How can a small protein grip a surface where a few compact hydrophobic side chains lie among charges of both signs? That is the problem posed by this site on a bacterial ester cyclase, built mostly of helices and approached here by a 78-residue minibinder. All structures and changes in binding below are a computational model's predictions, not measurements.

Target sequence: MTHTRTRDELVARLVRAGELEISGESQQEADSYFDTENFAFHGPDGFDSDYAGLTEYFQSIRAAFEDRTIRRGIIIAEGDRIACQTWIEGTFTGPFTHSPVGKLEPNGARIVWDLMNMFRFDNRGRLVEEFVRTDNRSFLRQLGAEVT

Starting binder: SLEEAYRDFVEFAKEEYAEYLTDGEVDEVAAVLRDKGENASAKQVKAEFEKRGYSEDQLFQIAILLVIYKMRMERARR

A model of the two together, with the target as the first chain:
């Protein structure tokens, strides 16, 4: 009845929002999927931001990486929350200002964000909160940064 | 079956997107999605309906319906 329909709609909004963050096709449409005033992002290593900060982060990705893709793996939905696997890929061809360690020069490698995400939605289906976890050591090695 | 999934999609869209699309508009959207297939991009679909005079708010909803359509058709193939 309504439960499966609600899940499909929330997953679709999540998938579409991610595609737009990666492609940059329409910021206006991307904005429409978020509660932009109240959105809270909780990234790895205490990287916390609002919607403007998340937007700036994806702008930095689009500037630094070519041939970008995003896909989801396992998706688990319960009520207004979705947890999923996500892979974002791109070829590192320009400076990456928003890496975990600041600006990094490109190394030409194919980089993979190997992520676990949790999302929360409001009752209008807009994104209000996101948590991201990843293995930052592995990610930094891909970027050619020194890790210990 | 794929035919059942298509009919269910049309019913779903008419029920849940009535604030944005008339029944006739849903029929038109669903037919175009079916004709273009699951590989159609959101950009292509939005451009098609923009030429047909759909509003920007409707185009955003159509982009969501495209994702739902793809998910449901993929599920039905299994």
């Amino acid at each position: 009845m309504t439960h499966t329909r609600t899940r499909d709609e929330l997953v679709a909004r999540l998938v579409r929002a991610g595609e737009l963050e990666i492609s940059g096709e329409s910021q206006q449409e991307a904005d429409s999927y978020f509660d932009t005033e109240n959105f809270a992002f909780h990234g790895p290593d205490g990287f916390d931001s609002d919607y403007a900060g998340l937007t700036e982060y994806f702008q930095s990705i689009r500037a630094a990486f070519e041939d970008r893709t995003i896909r989801r793996g396992i998706i688990i939905a319960e009520g207004d929350r979705i947890a999923c696997q996500t892979w974002i890929e791109g070829t590192f061809t320009g400076p990456f200002t928003h890496s975990p360690v600041g600006k990094l020069e490109p190394n030409g490698a194919r980089i993979v964000w190997d992520l676990m995400n949790m999302f929360r939605f409001d009752n209008r289906g807009r994104l209000v909160e996101e948590f991201v976890r990843t293995d930052n050591r592995s990610f930094l090695r891909q970027l050619g940064a020194e890790v210990t | 079956s794929l035919e059942e999934a298509y009919r269910d999609f049309v019913e779903f869209a008419k029920e849940e997107y009535a604030e944005y699309l008339t029944d006739g508009e849903v029929d038109e959207v669903a037919a175009v999605l079916r004709d273009k297939g699951e590989n159609a991009s959101a950009k292509q679909v939005k451009a098609e309906f923009e030429k047909r005079g759909y509003s920007e708010d409707q185009l955003f909803q159509i982009a969501i319906l495209l994702v739902i359509y793809k998910m449901r058709m993929e599920r039905a193939r299994r």

Every swap is made in the binder. Each variant is compared with the reference, the best design so far, which is initially the starting binder.

What does F12Q/R72I do? F12, in helix 1, has no steady target contact, while R72, in helix 4, forms a salt bridge with the target's D8. Predicted affinity is far lower, and the model cannot place the variant reliably. Isoleucine cannot pair with aspartate, a plausible cause, though losing the aromatic ring may also matter.

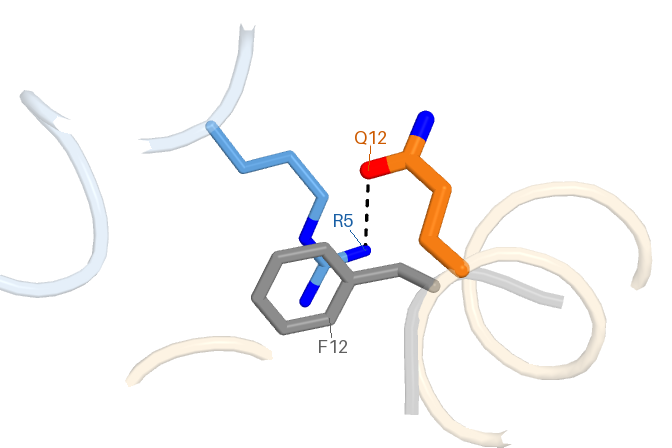
F12Q near the target's R5, with the old side chain gray, the new one orange and target residues blue. These views use one predicted model apiece and draw its polar contacts as dashes; some don't hold up in repeat predictions, and the text doesn't count them.

How does K46A/F60N fare? K46, in helix 3, pairs with the target's E29 but also lies near its positive R16. F60, in helix 4, rests against the target's Q28, E29 and S32. The pair is predicted to be harmful, and no dependable pose emerges. A salt bridge and a broad packing surface go together, so either could be responsible.

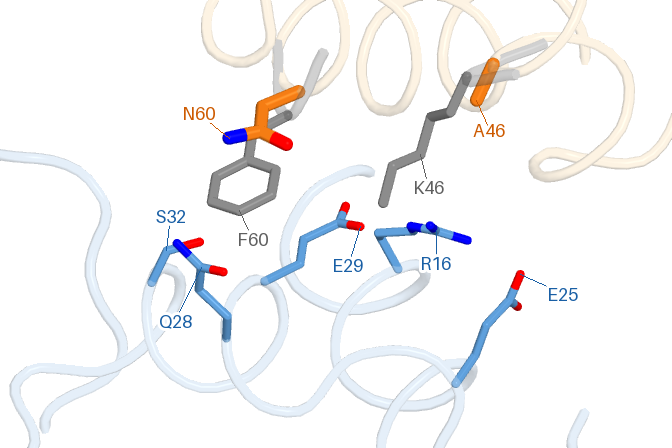
F60N and K46A with the target's R16, E25, Q28, E29 and S32.

What about F60S/I64M? Along with the ring at 60, this changes I64 in helix 4, which contacts the target's A12, R13, R16 and Y33. The variant is a much poorer predicted binder, with an uncertain position. Tiny serine and long, flexible methionine may fit these neighboring spots badly.

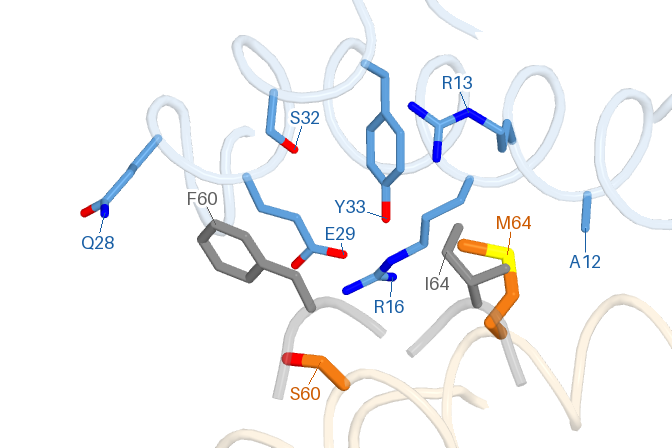
I64M and F60S with the target's A12, R13, R16, Q28, E29, S32 and Y33.

Where does E16Q/I68L lead? E16, in helix 1, makes no lasting contact, and I68, in helix 4, lies against the target's A12. Predicted affinity is far lower, with no reliable pose. Leucine branches farther from the backbone than isoleucine, which might disturb a close fit, but the contacts do not explain so large a loss.

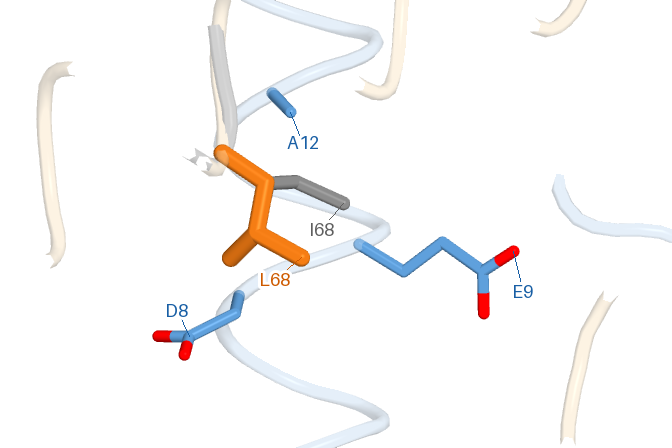
I68L, overlaid on the reference pose, with the target's D8, E9 and A12.

What follows from F12I/K43E? F12 has no steady partner, and K43, in helix 3, only grazes the target's E25. The swaps are predicted to be harmful. I12 makes no steady contact, while E43 pairs with the target's R16 but presses against its E25. Repulsion between the glutamates may outweigh the new salt bridge.

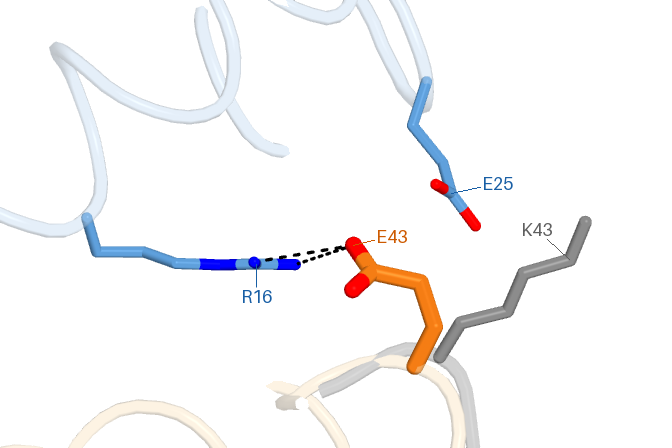
K43E with the target's R16 and E25.

How does E16D/R75Q compare? E16 has no regular partner, while R75, in helix 4, pairs with the target's D8 and sits near its positive R7. The change is predicted to be harmless but no gain, so the reference stays. D16 lies near the target's like-charged E9, and Q75 loses contact. Giving up an attraction and a repulsion together may roughly cancel at 75.

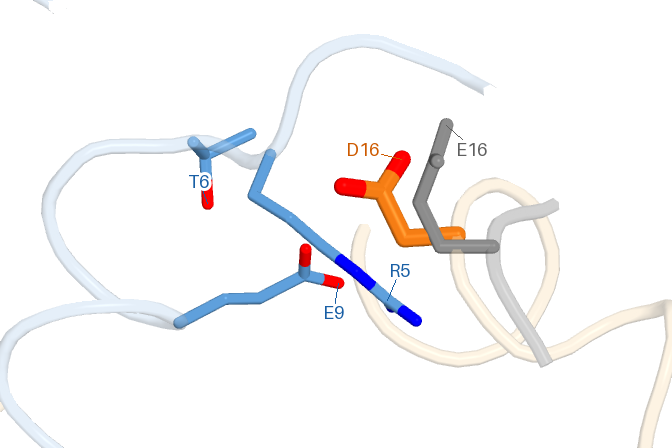
E16D with the target's R5, T6 and E9.

What happens with F60H/I68H? F60 covers the target's Q28, E29 and S32, and I68 meets its A12. This is a far poorer predicted binder that the model cannot place with confidence. A polar ring may be ill suited to the methyl group of that alanine, although the swap at 60 could contribute.

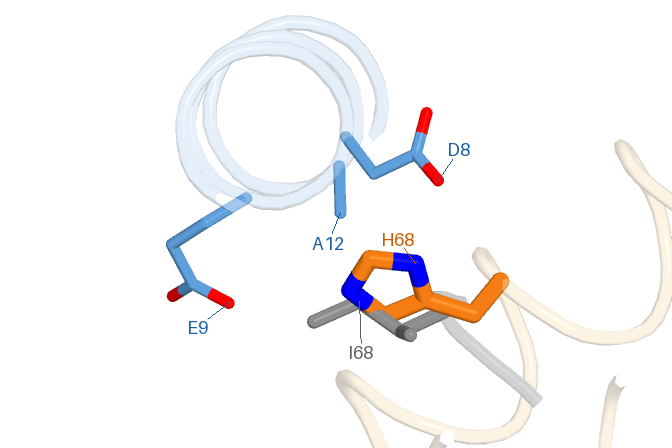
I68H with the target's D8, E9 and A12.

What does E4Q/F60N bring? E4, in helix 1, has no steady contact, and F60 covers the same three target residues. Predicted affinity is higher, and this variant becomes the reference. Q4 stays out of contact, N60 packs against the target's E29, and the binder's I68 now reaches the target's D8. Asparagine may suit this polar patch, though neither swap is isolated. Its tolerance here suggests that K46A was the trouble in the earlier pairing.

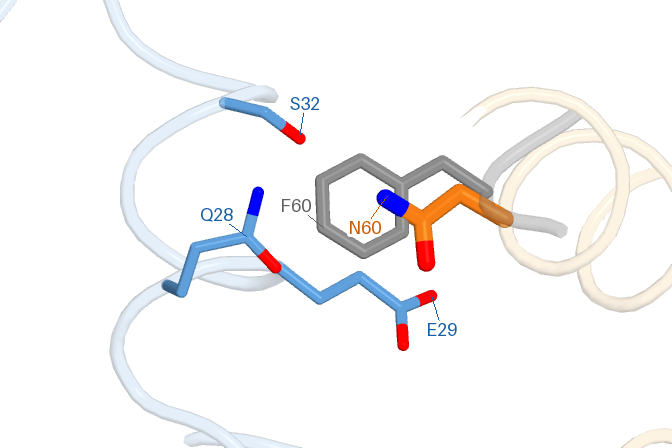
F60N with the target's Q28, E29 and S32.

What is the effect of F12I/R75M? In the new reference, F12 leans on the target's R5, and R75 still pairs with its D8 near R7. The variant is a poorer predicted binder. Neither new residue keeps a steady contact, and the binder's I68 loses the target's D8. Since R75Q was tolerated and both F12I variants fall short, suspicion rests more on position 12.

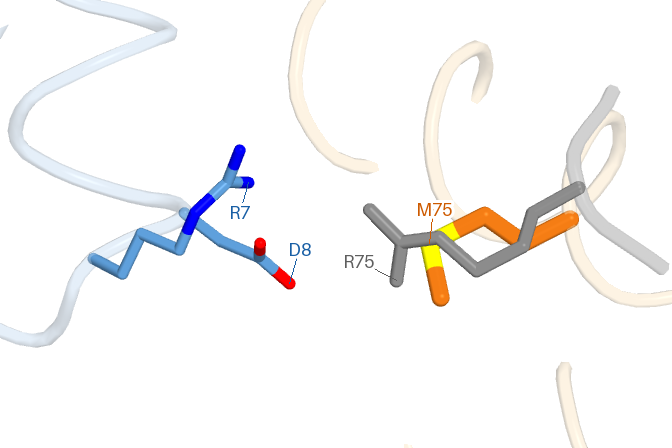
R75M with the target's R7 and D8.

How does Q61E/M71R turn out? Both sit in helix 4, Q61 without a steady partner and M71 against the target's D8, V11 and A12. The pair is predicted to be helpful and is carried forward. E61 forms a salt bridge with the target's R13, and R71 keeps only V11 of the methionine's partners. The binder's Y17 also hydrogen-bonds to the target's E9, and its R75 no longer crowds the target's R7. The new charge pair is a likely contributor.

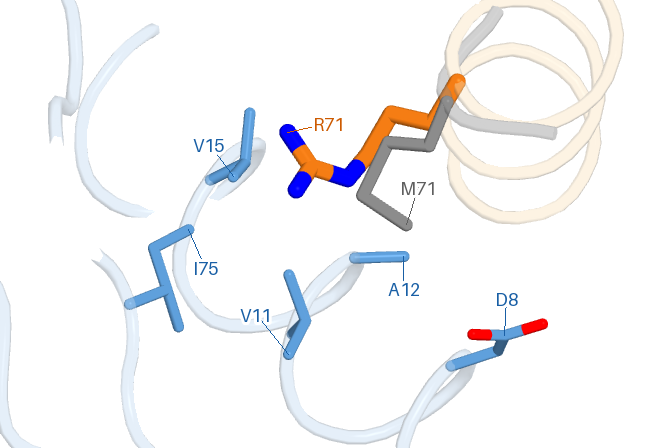
M71R with the target's D8, V11, A12, V15 and I75.

What comes of E16N/I64V? E16 now hydrogen-bonds to the target's H3 and touches its T6, but lies near its negative E9. I64 contacts the target's A12, R13, R16 and Y33. This is a better predicted binder and becomes the reference. N16 only brushes the target's T6 and E9, while V64 keeps all the isoleucine's partners except R16. Relief of repulsion, a more comfortable fit for valine, or both may explain it.

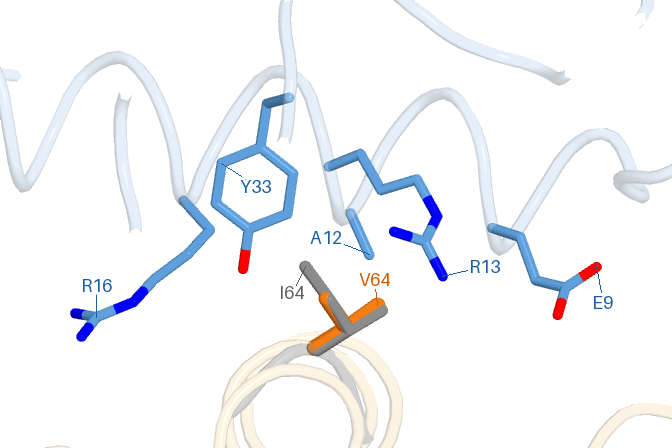
I64V with the target's E9, A12, R13, R16 and Y33.

What does A42L/E61I change? A42, in helix 3, lightly touches the target's R16 and E25, and E61 pairs with its R13. The swaps are predicted to be very harmful, leaving no trustworthy pose. Isoleucine cannot keep the salt bridge, and leucine may be too bulky between those charged side chains.

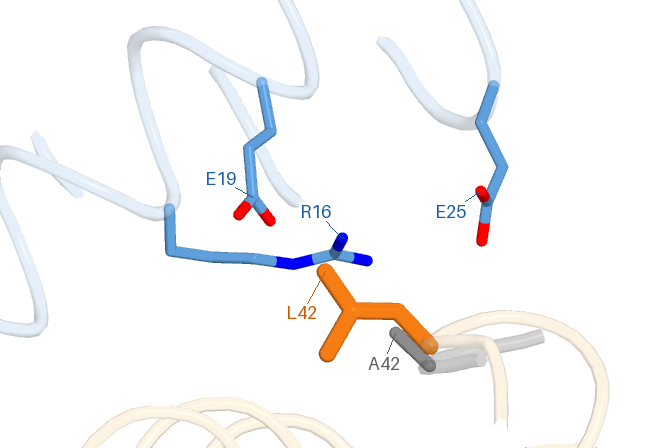
A42L, overlaid on the reference pose, with the target's R16, E19 and E25.

How does E56A/N60S perform? E56, in helix 4, packs against and hydrogen-bonds to the target's Q28, while N60 rests on its E29. Predicted affinity is lower. A56 loses contact, and S60 merely skims the target's E29 and Y33. Both side chains are probably too short to engage this polar patch.

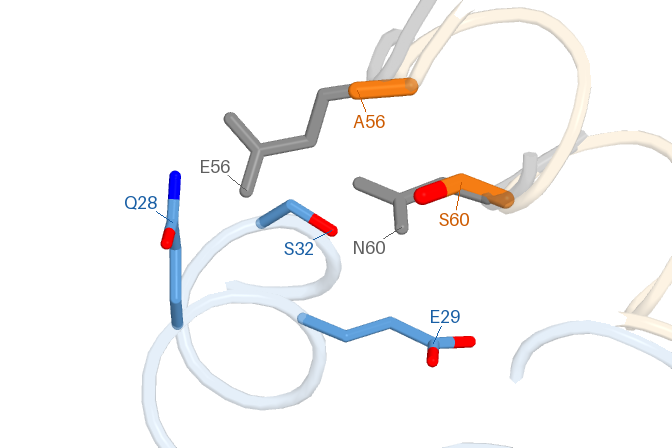
N60S and E56A with the target's Q28, E29 and S32.

What results from E56K/E61R? These glutamates engage the target's Q28 and R13, respectively. The variant is a much poorer predicted binder, and its placement is unresolved. Arginine at 61 would face another arginine, probably turning attraction into repulsion, while lysine cannot accept a hydrogen bond as E56 can.

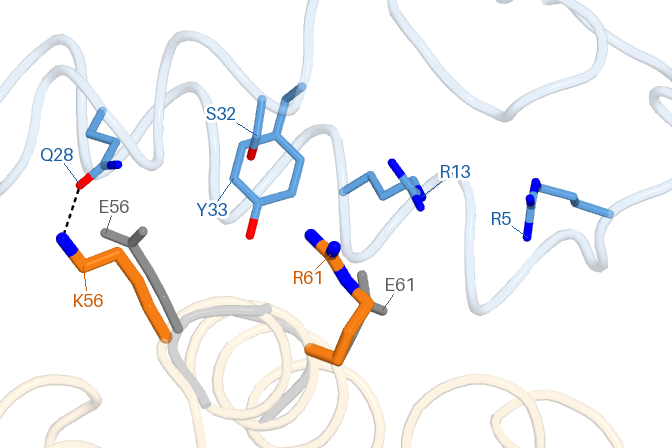
E61R and E56K with the target's R5, R13, Q28, S32 and Y33.

What about E61Y/I68V? E61 pairs with the target's R13, and I68 now spans its D8, E9 and A12. Predicted affinity is far lower. Y61 finds no steady partner, and V68 hardly reaches the target's D8 and A12. Losing a salt bridge and loosening the packing probably both count.

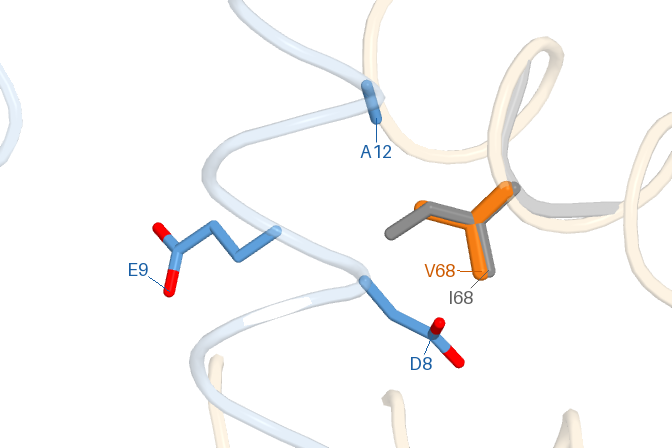
I68V with the target's D8, E9 and A12.

Where does E56L/R71Q leave the design? E56 hydrogen-bonds to the target's Q28, and R71 lies against its V11. The pair is predicted to be very harmful. L56 still touches the target's Q28 but without the hydrogen bond, and Q71 only grazes its V11 and V15. Methionine and arginine both pack from position 71, so glutamine may offer too little nonpolar length.

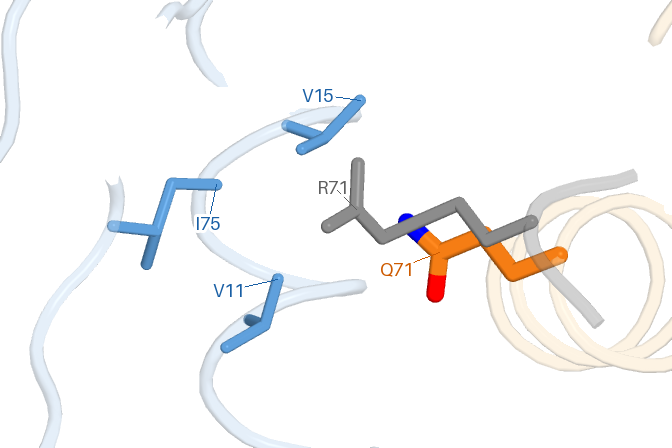
R71Q with the target's V11, V15 and I75.

How does F12H/N16R fare? F12 now covers the target's T6, D8 and E9, while N16 brushes its T6 and E9. This is a poorer predicted binder. R16 of the binder gains a salt bridge to the target's E9 and a hydrogen bond to its T4 backbone, but H12 touches only E9. The binder's Y17 loses its hydrogen bond to the target's E9, and its I68 loses the target's D8. The new bonds seem not to repay the disrupted contacts.

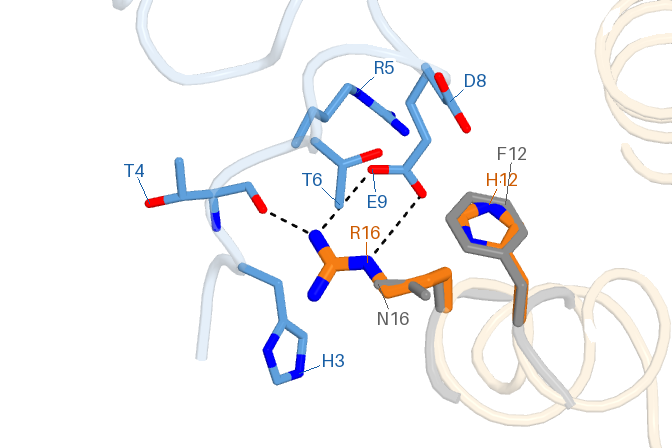
N16R and F12H with the target's H3, T4, R5, T6, D8 and E9.

What does K43R/I68L do? K43 grazes the target's E25, and I68 spans its D8, E9 and A12. Predicted affinity is lower. R43 packs against the target's E25, but L68 keeps only its D8, a contact the binder's F12 loses. Both I68L variants fall short, suggesting that isoleucine's shape matters here.

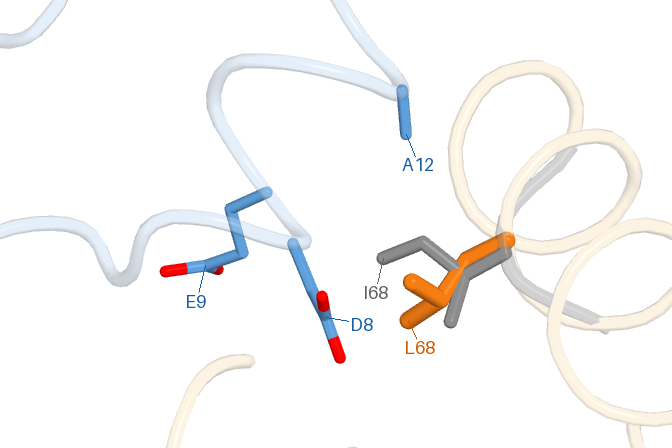
I68L with the target's D8, E9 and A12.

What is the effect of Y17F/L21F? Both lie in a loop, where Y17 packs against and hydrogen-bonds to the target's E9 and L21 has no steady contact. The swaps are predicted to be helpful and are kept. F17 retains the packing without the hydrogen bond, and F21 makes no steady contact. The binder's N60 gains a backbone hydrogen bond with the target's Y33, while its F12 and I68 let go of the target's E9. A small shift in seating may be responsible, but the contacts give no clear explanation.

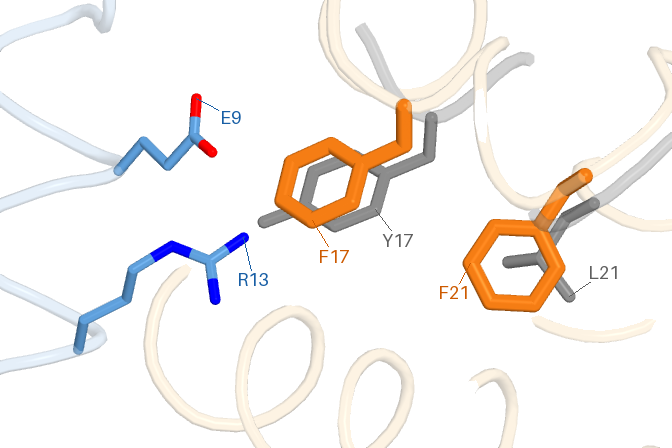
Y17F and L21F with the target's E9 and R13.

That variant is the best overall, a far better predicted binder than the start, with a confidently modelled interface. It carries E4Q/E16N/Y17F/L21F/F60N/Q61E/I64V/M71R.

Final binder: SLEQAYRDFVEFAKENFAEYFTDGEVDEVAAVLRDKGENASAKQVKAEFEKRGYSEDQLNEIAVLLVIYKRRMERARR

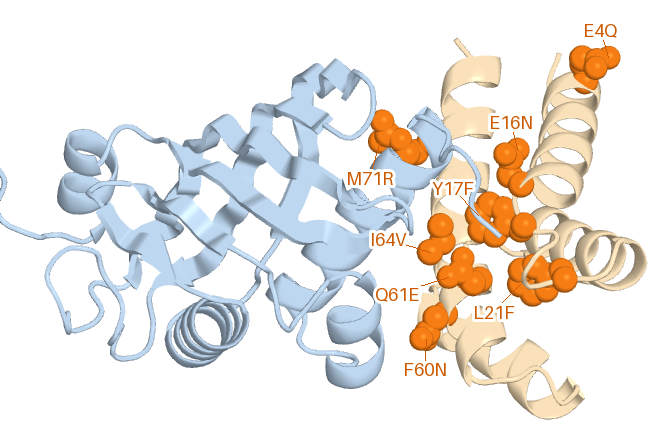
The whole final complex, with the target pale blue, the binder pale orange and side chains that differ from the start as orange spheres.

Because swaps came in pairs, lessons about single positions remain inferences. The predictions favor an interface carried by the binder's helix 4, with a compact hydrophobic center: V64 against the target's R13 and Y33, V67 against its A12 and V15, and I68 against its D8 and A12. A long side chain at 71 covers the target's V11.

Around that center, they favor matched charges: the binder's E61 for the target's R13, K46 for its E29, and R72 for its D8, with R75 apparently more dispensable. The target's Q28 and E29 suit a hydrogen-bonding glutamate at 56 and an asparagine at 60. Phenylalanines at 12 and 17 cover the target's T6, D8 and E9, alongside a neutral residue at 16.

The predictions argue against leucine, valine or histidine at 68, serine at 60, replacing F12, E56 or E61, and adding bulk at 42 or an acid at 43. Even a new salt bridge is not expected to help if it brings like charges together or costs existing packing.